# Side-chain changes in a minibinder for a Streptomyces metalloprotease

The target was a metalloprotease from Streptomyces, possibly just one domain of it. The site comprised several strands, neighboring loops and a helical stretch, with both polar and hydrophobic side chains.

Target sequence: MPARESTAAAVDYVLSIEYDIANLSPSGGSLTITAGGPCVEDGQRDFTVNDVRDAWPSWNDRISSFQGFNTCDVNHYEHQVRNGGDTTGPKRSMTTMGDMSNKTTGLTFG

Starting binder, 89 residues: MTLRERARAYAERVAEALRAELGVEIHISDHESDDPRVSVQILVYRPGGRVLLAAFVPADPDGSVSLRLSDGRTVDTVDEIAEAIRAAQ

Structure prediction before any mutation:
């Protein structure tokens, strides 16, 4: 058995950076969402944030632009993901989010 | 100086070196993250306003460059960051 040495973990792929202000501007603050791996471009949902309030309560109804990373398309939901409602649909990025601006509670990544 | 202030100062030095070497638009910003080990974000923009690459400075920098890139890599030198930027362009 090798080794007392710990296994190096490749963790923290960025799925998206979410912005309070349009046009991917960091001046209003940003939220970085990560996972242990990238999205797979196979049309399936890879990751879910059912409700941003669970981990980042100050980010509810605040997102106005975003960019996906690591091949993630990001869908933004007006309500918790399990409850549905209006969404942006999956997008790689949006510099403006129209009617969904400042309305996001749930996100999925695929 | 707080840990965040030290991380910011380090990020500013990195950004200045990258601007000098590559001429790219860089912004340094605060952010929230599900990873408490990082504190300051370096955003590298391509023309047209999309982010080409993000780099994240550790919450407790120790004088060596050890940054997490948005693709999950950890890099130790400004040259490695510059190479990642060029590859992403």
């Amino acid at each position: 058995m090798p080794a007392r040495e710990s296994t190096a973990a490749a963790v923290d792929y960025v799925l998206s950076i979410e912005y309070d202000i349009a046009n991917l501007s960091p001046s209003g603050g940003s939220l970085t969402i990560t996972a242990g791996g990238p999205c797979v471009e196979d049309g399936q949902r890879d990751f879910t944030v059912n409700d941003v309030r669970d981990a980042w309560p100050s980010w509810n109804d605040r997102i106005s632009s975003f960019q996906g990373f690591n091949t993630c398309d990001v869908n933004h939901y007006e309500h918790q993901v399990r409850n549905g409602g209006d969404t942006t649909g999956p997008k790689r990025s949006m510099t403006t989010m129209g009617d969904m601006s400042n309305k996001t509670t749930g996100l999925t990544f695929g | 100086m707080t840990l965040r202030e030290r991380a910011r100062a380090y990020a500013e030095r990195v950004a200045e070196a990258l601007r000098a070497e590559l001429g790219v638009e860089i912004h340094i910003s605060d952010h929230e993250s599900d990873d408490p080990r990082v504190s300051v974000q370096i955003l590298v923009y391509r023309p047209g306003g999309r982010v080409l690459l993000a780099a994240f400075v550790p919450a407790d920098p120790d004088g060596s460059v050890s940054l997490r890139l948005s693709d999950g890599r950890t890099v130790d030198t400004v040259d490695e960051i510059a190479e990642a930027i060029r590859a992403a362009q």

Every reported effect rests on how a modelled interface was rated, so structures and outcomes were computed, not measured. Each trial changed the best binder so far, called the reference, and was compared with it. Residues belong to the binder unless marked as the target's.

## Trial 1: Ser33Asn

Ser33Asn was disfavored by the calculation. Ser33, in a loop, had only grazed target Thr32 and Trp56, and the variant could not be placed reliably. Such light contacts did not explain the loss, and the starting binder remained the reference.

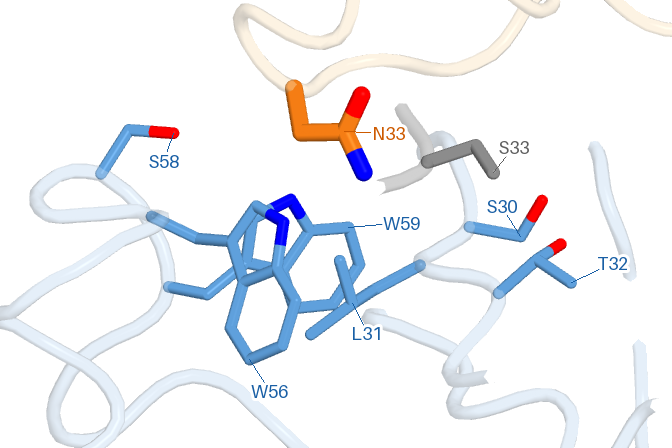
Ser33Asn laid onto the earlier pose near target Thr32 and Trp56, with the old side chain gray, the new one orange and target residues blue. In every panel, a dashed line is a polar contact in that particular model; some don't hold up in repeat predictions, and the text doesn't count them.

## Trial 2: Glu32Phe

The calculation strongly disfavored Glu32Phe. This loop glutamate had hydrogen-bonded to target Ser58 and Trp59, while its backbone paired with target Ser30 and Thr32. A phenyl ring cannot replace those side-chain bonds, which may explain why no dependable pose emerged.

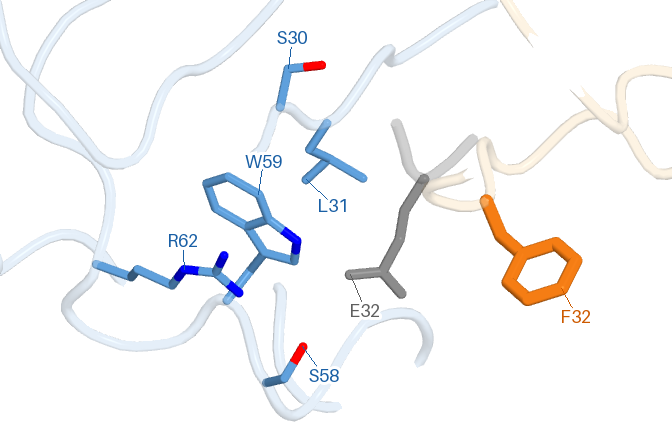
Glu32Phe with target Ser58, Trp59 and Arg62.

## Trial 3: Arg50Gln, Ser70Arg, Gly72Leu

Together, Arg50Gln, Ser70Arg and Gly72Leu were strongly disfavored, leaving the pose uncertain. Among the loop residues, Arg50 had hydrogen-bonded to target Ser93, and Ser70 had rested against target Val14 and Phe69, making backbone bonds to target Val14 and Asn70. Gly72, in strand 5, had brushed target Asp12. Enlarging two small residues may have crowded the interface.

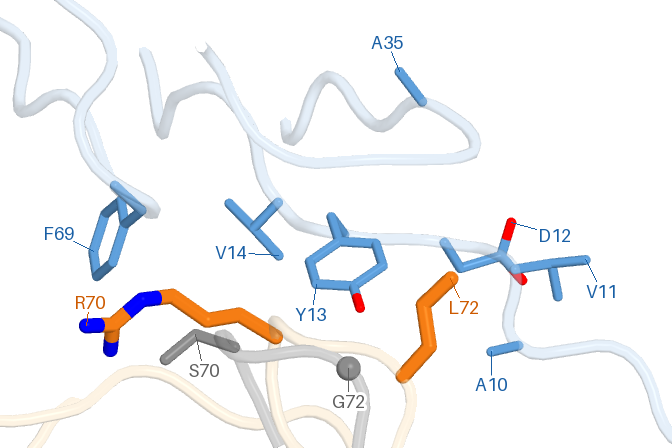
Ser70Arg and Gly72Leu laid onto the earlier pose near target Asp12, Val14 and Phe69.

## Trial 4: Arg37Phe, Val51Leu, Asp71Glu

The loop changes Arg37Phe, Val51Leu and Asp71Glu were strongly disfavored and gave no trustworthy complex. Phenylalanine removed the charge behind Arg37's salt bridge to target Asp12. Val51 had lain against target Phe69, its backbone bonded to target Gln67, while Asp71 had been peripheral. The lost charge was one plausible cause, but was not isolated.

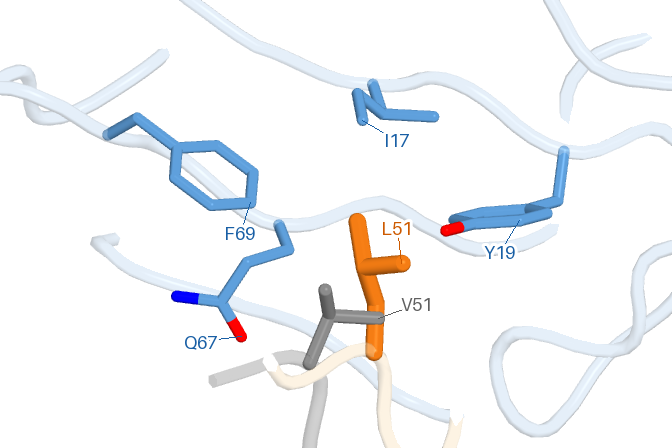
Val51Leu with target Ile17, Gln67 and Phe69.

## Trial 5: Val51Gln, Ala54Ser, Asp71Leu

Combining Val51Gln, Ala54Ser and Asp71Leu was strongly disfavored, with the placement unresolved. Ala54, in strand 3, had skimmed target Ile17, and Asp71 had skimmed target Tyr13 and Asn70. A compact valine may suit target Phe69 better than glutamine or leucine, though both replacements came alongside other changes, including at Asp71.

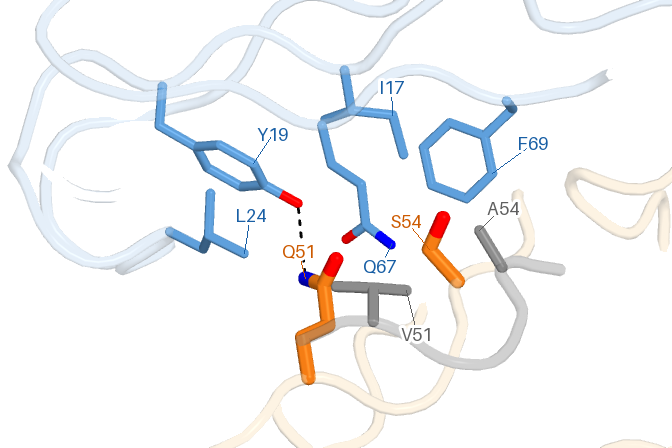
Val51Gln and Ala54Ser with target Ile17 and Phe69.

## Trial 6: Gly72Pro

Gly72Pro was disfavored, and its pose was uncertain. Glycine's faint contact with target Asp12 offered little explanation. Proline adds bulk and restricts the backbone, either of which might have disturbed strand 5.

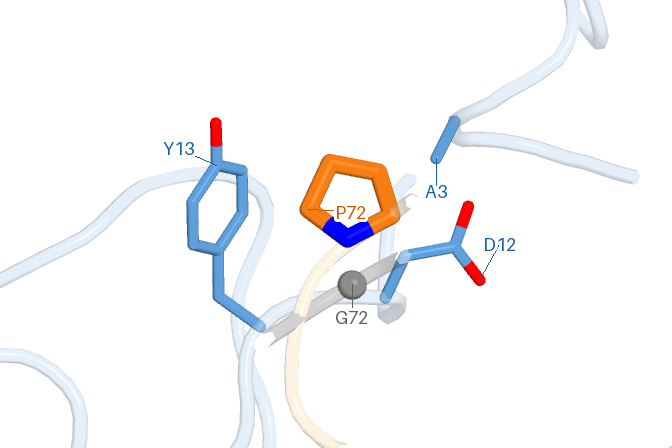
Gly72Pro with target Asp12 and Tyr13.

## Trial 7: His31Asn, Ser39Arg, Val65Thr, Ile81Val

The calculation favored His31Asn, Ser39Arg, Val65Thr and Ile81Val, and all four entered the reference. Where the loop residue His31 had grazed target Ser30 and Thr32, asparagine settled against both and hydrogen-bonded to the threonine's side chain and backbone. Its small amide seemed well matched to this polar strand, although no variant isolated it. Loop positions 39 and 65 and position 81 in helix 2 made no lasting target contact. Ser70 lost its backbone bond to target Val14.

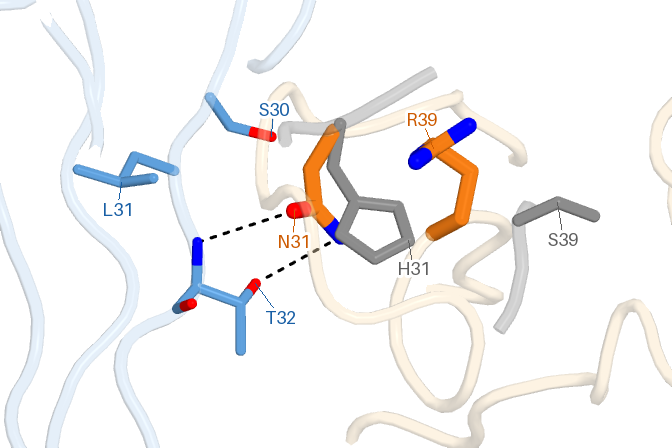
His31Asn and Ser39Arg with target Ser30, Leu31 and Thr32.

## Trial 8: Leu43Phe

Leu43Phe was strongly disfavored. In strand 2, leucine had leaned on target Pro26, whereas phenylalanine met target Ile17. Hydrogen bonds disappeared from Asn31 to target Thr32, and from Gln41 and the Glu32 backbone to target Ser30. The larger ring apparently found a hydrophobic partner at the expense of the nearby polar network.

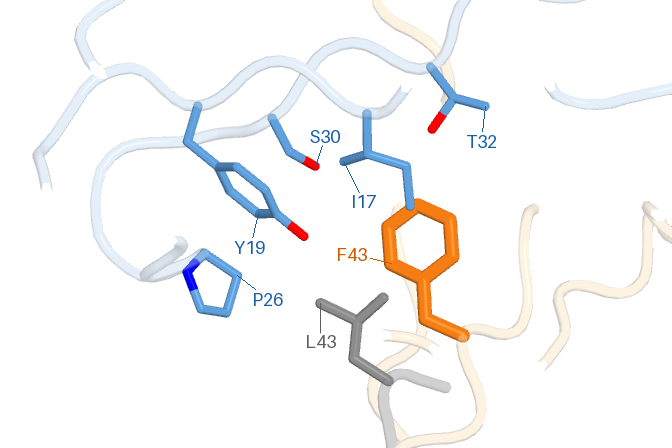
Leu43Phe with target Ile17, Pro26, Ser30 and Thr32.

## Trial 9: Asn31Asp, Ser33Ala, Ser70Arg

As a set, Asn31Asp, Ser33Ala and Ser70Arg were strongly disfavored, and no reliable pose was found. Aspartate lacks the side-chain donor that Asn31 could offer the backbone of target Thr32. Ser33 had made only glancing contacts, while arginine added bulk beside target Val14 and Phe69. The effects could not be separated.

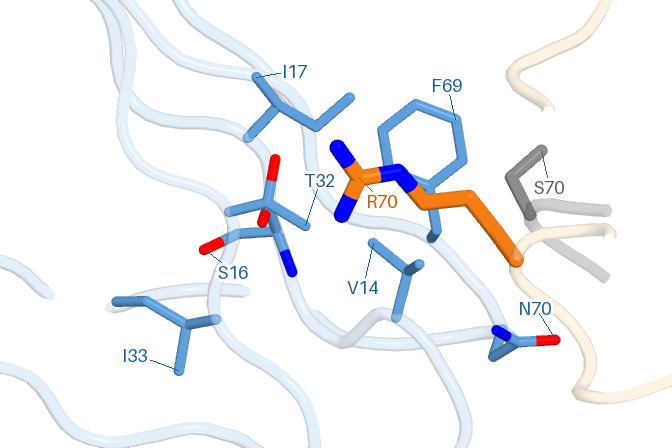
Ser70Arg laid onto the earlier pose near target Val14, Phe69 and Asn70.

## Trial 10: Gly72Glu

The calculation strongly disfavored Gly72Glu, leaving the binder's position in doubt. Glycine had just reached target Val11 and Asp12. Repulsion from that aspartate was possible, but uncharged proline had also been disfavored, suggesting a broader need for glycine's small size or flexibility.

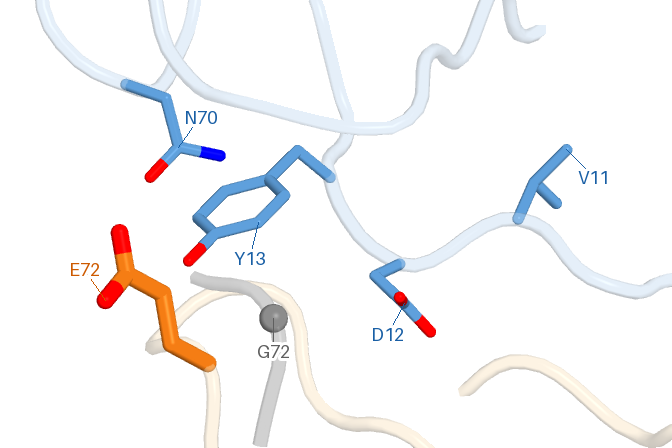
Gly72Glu with target Val11 and Asp12.

## Trial 11: Ser70Arg

On its own, Ser70Arg was strongly disfavored and yielded no dependable complex. Serine had nestled against target Val14 and Phe69 with its backbone bonded to target Asn70. A long, charged side chain probably fitted poorly against that hydrophobic pair. This change could have been enough to account for trials 3 and 9.

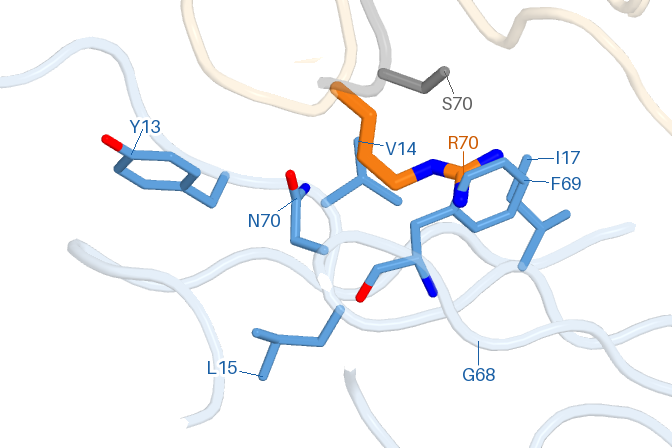
Ser70Arg laid onto the earlier pose beside target Val14, Phe69 and Asn70.

## Trial 12: Leu3Asp

Leu3Asp was favored by the calculation and carried forward. Neither residue made sustained contact with the target, so the interface did not explain the gain. Aspartate often stabilizes the beginning of a helix, and may have done so in helix 1.

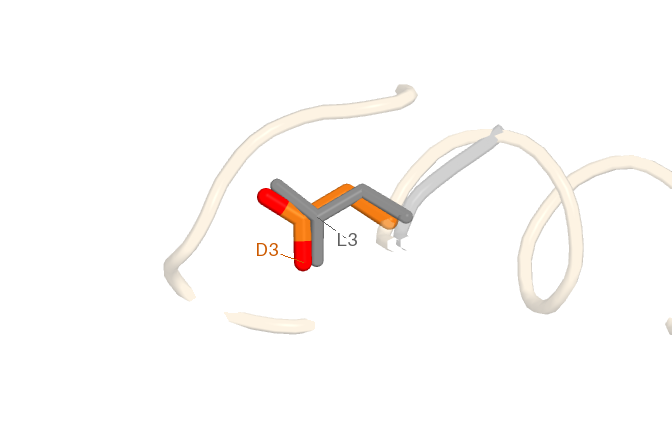
Leu3Asp, with no target residue close enough to be drawn.

## Trial 13: Ser29Val, Glu32Leu, Gln41Met, Leu43Phe

The combination of Ser29Val, Glu32Leu, Gln41Met and Leu43Phe was strongly disfavored, with no credible placement. Glu32 by now also formed a salt bridge with target Arg62, and Gln41, in strand 2, hydrogen-bonded to target Ser30 and Thr32. Hydrophobic replacements could preserve neither role. Ser29, in strand 1, had made only slight contact, and Leu43Phe had already been disfavored alone.

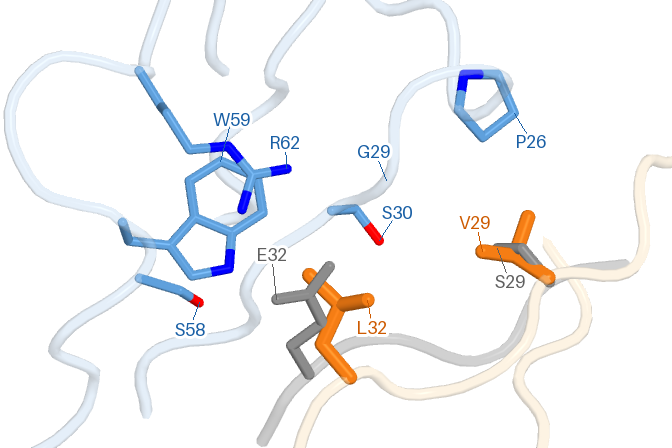
Glu32Leu and Ser29Val with target Ser30, Ser58, Trp59 and Arg62.

## Trial 14: Gln41Asn

Gln41Asn was disfavored. Asparagine touched target Thr32 but made neither of glutamine's hydrogen bonds, suggesting that the amide needed the longer reach. The pose shifted: Ser29 gained a bond to the backbone of target Ser30 as Glu32 lost one, and Asn31 moved from target Ser30 and Thr32 onto target Leu31.

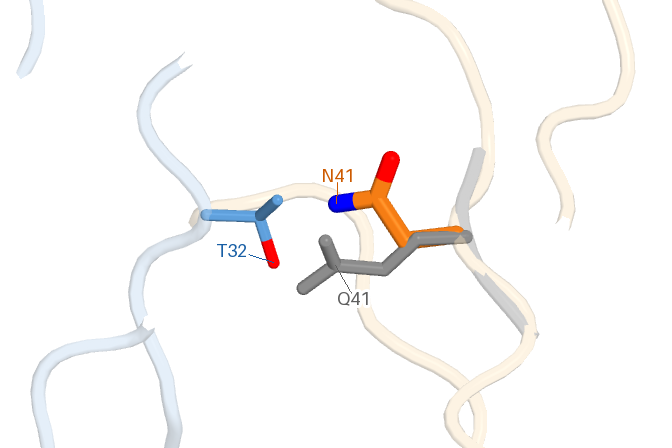
Gln41Asn with target Thr32, the old binder laid onto the new pose.

## Trial 15: Glu32Ile, Leu43Ala, Phe56Asn

The calculation strongly disfavored Glu32Ile with Leu43Ala and Phe56Asn, and the pose was unreliable. Isoleucine removed the carboxylate facing target Ser58, Trp59 and Arg62, and alanine shortened the side chain on target Pro26. In strand 3, a polar amide replaced the ring covering target Val14 and Thr32. Any of these could have contributed.

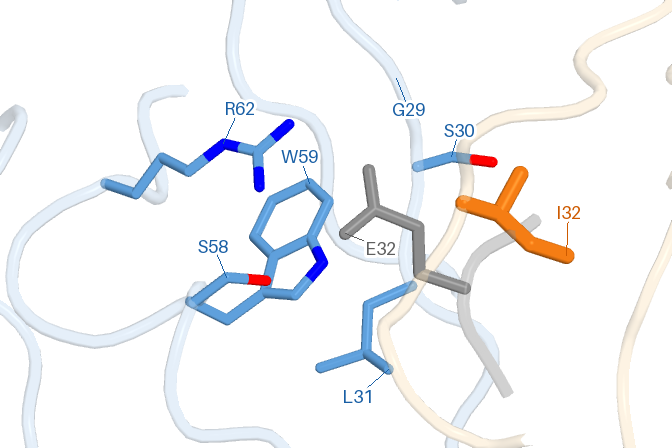
Glu32Ile with target Ser58, Trp59 and Arg62.

## Trial 16: Glu32Lys, Arg37Lys, Arg68Lys, Ser70Gln

Glu32Lys, Arg37Lys, Arg68Lys and Ser70Gln were strongly disfavored as a group, with no settled pose. Lysine kept the positive charge at Arg37, the partner of target Asp12, and at Arg68, which had grazed that aspartate from strand 4. Reversing the charge facing target Arg62 and enlarging Ser70 seemed likelier causes.

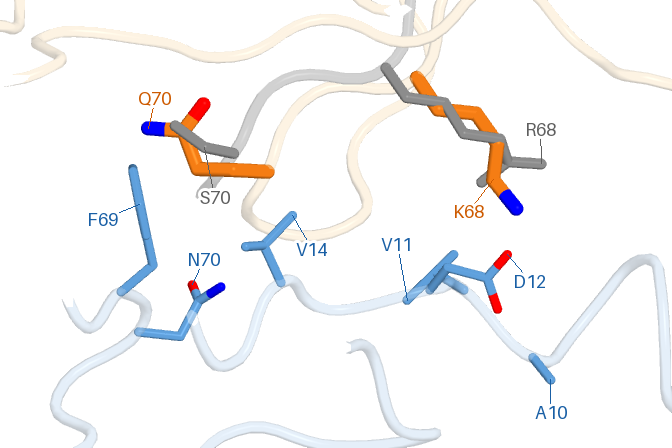
Ser70Gln and Arg68Lys with target Asp12, Val14 and Phe69.

## Trial 17: Leu43Ala, Gly49Lys, Leu69Phe

Leu43Ala, Gly49Lys and Leu69Phe together were strongly disfavored. Alanine lost leucine's contact with target Pro26, although His27 gained one. Loop position 49 still only brushed target Leu24, and position 69, in strand 4, lost its faint contact with target Asp12. Despite new hydrogen bonds, Asn31 lost its packing against target Ser30 and Thr32, as did Glu32 against target Trp59. Alongside trial 8, this suggested that position 43 suited a medium-sized hydrophobic residue.

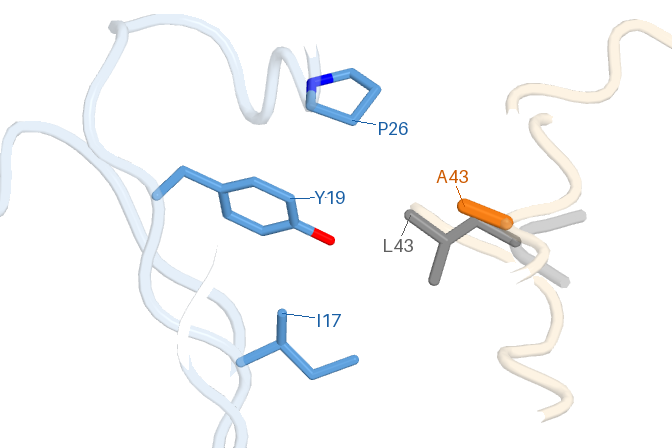
Leu43Ala with target Ile17, Tyr19 and Pro26.

## Trial 18: Tyr10Glu, Phe56Met, Asp62Ala

Tyr10Glu, Phe56Met and Asp62Ala were favored by the calculation, and all three were kept. Position 10, in helix 1, and loop position 62 made no lasting target contact. Methionine stayed against target Val14 but released target Thr32, and its flexibility may have let the binder resettle.

In the shifted pose, His27 met target Pro26, Ser29 bonded to the backbone of target Ser30, and Asn31 traded target Ser30 for target Leu31. Glu32 lost its bonds to target Ser30 and Trp59. Similar shifts had accompanied the disfavored Gln41Asn, so they alone did not explain the gain.

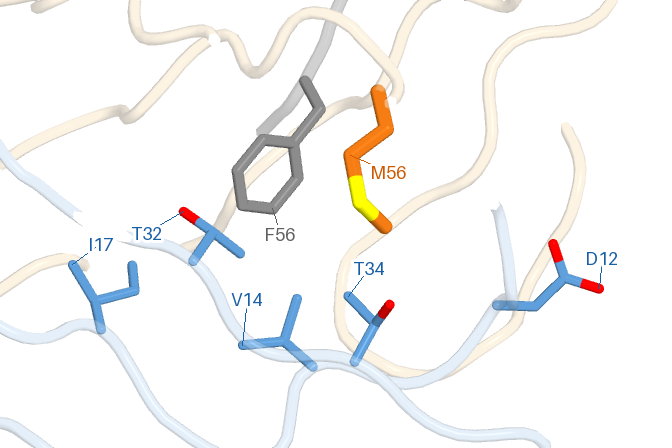
Phe56Met with target Val14, Ile17 and Thr32.

## Trial 19: Ser29Lys, Asn31Trp, Arg68Tyr, Gly72Asn

The calculation strongly disfavored Ser29Lys, Asn31Trp, Arg68Tyr and Gly72Asn, and could not place the variant reliably. Ser29 had hydrogen-bonded to target Ser30, and Asn31 had fitted against target Leu31, Thr32 and Trp56, so larger residues probably crowded that strand. Tyrosine also removed the salt bridge Arg68 now made with target Asp12, and Gly72 again acquired a side chain.

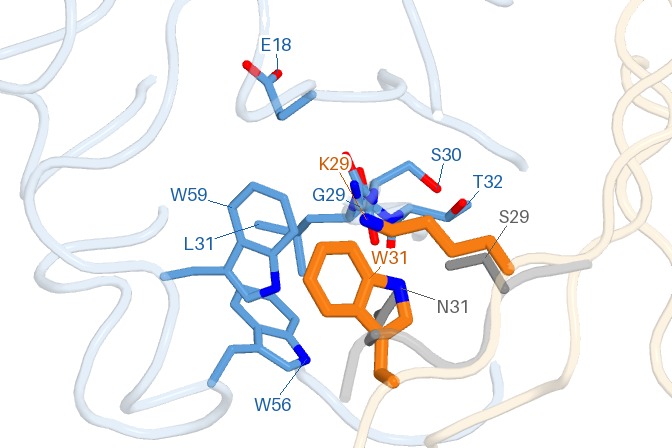
Asn31Trp and Ser29Lys laid onto the earlier pose near target Ser30, Thr32 and Trp56.

## The final design and what the target wants

The best design came from trial 18 and carried Leu3Asp, Tyr10Glu, His31Asn, Ser39Arg, Phe56Met, Asp62Ala, Val65Thr and Ile81Val. It was strongly favored over the start, and its interface was predicted with confidence.

Final sequence: MTDRERARAEAERVAEALRAELGVEIHISDNESDDPRVRVQILVYRPGGRVLLAAMVPADPAGSTSLRLSDGRTVDTVDEVAEAIRAAQ

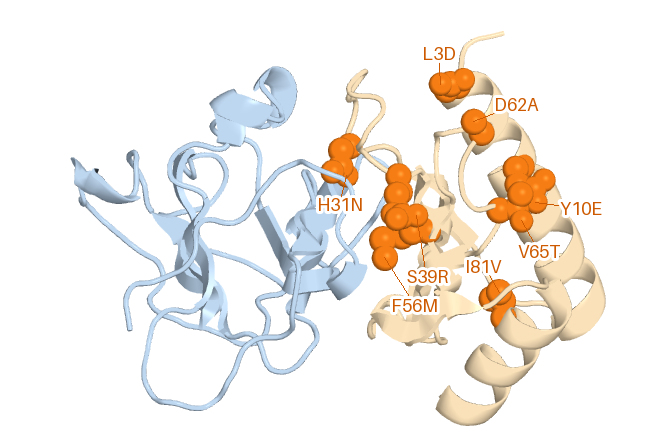
The final complex, with the target pale blue, the binder pale orange and side chains that differ from the start as orange spheres.

The predictions favored polar residues along the target strand bearing Ser30 and Thr32: a small hydroxyl at binder position 29, a short amide at 31 and a longer amide at 41. Position 32 called for glutamate, facing target Ser58, Trp59 and Arg62. Target Asp12 was met by positive charge, finally from Arg39 and Arg68, with Arg37 lying against target Ala9 and Ala10.

Hydrophobic contacts came from moderately sized side chains: Leu43 on target Ile17, Val51 on target Ile17 and Phe69, and Met56 on target Val14. Nearby, His27 and Tyr45 covered target Pro26, and Arg50 reached target Ser93. The predictions also favored a small serine at 70, its backbone bonded to target Val14 and Asn70, and glycine at 72.

The clearest things to avoid, each disfavored by itself, were phenylalanine at 32 or 43, a shorter amide at 41, asparagine at 33, arginine at 70, and proline or glutamate at 72.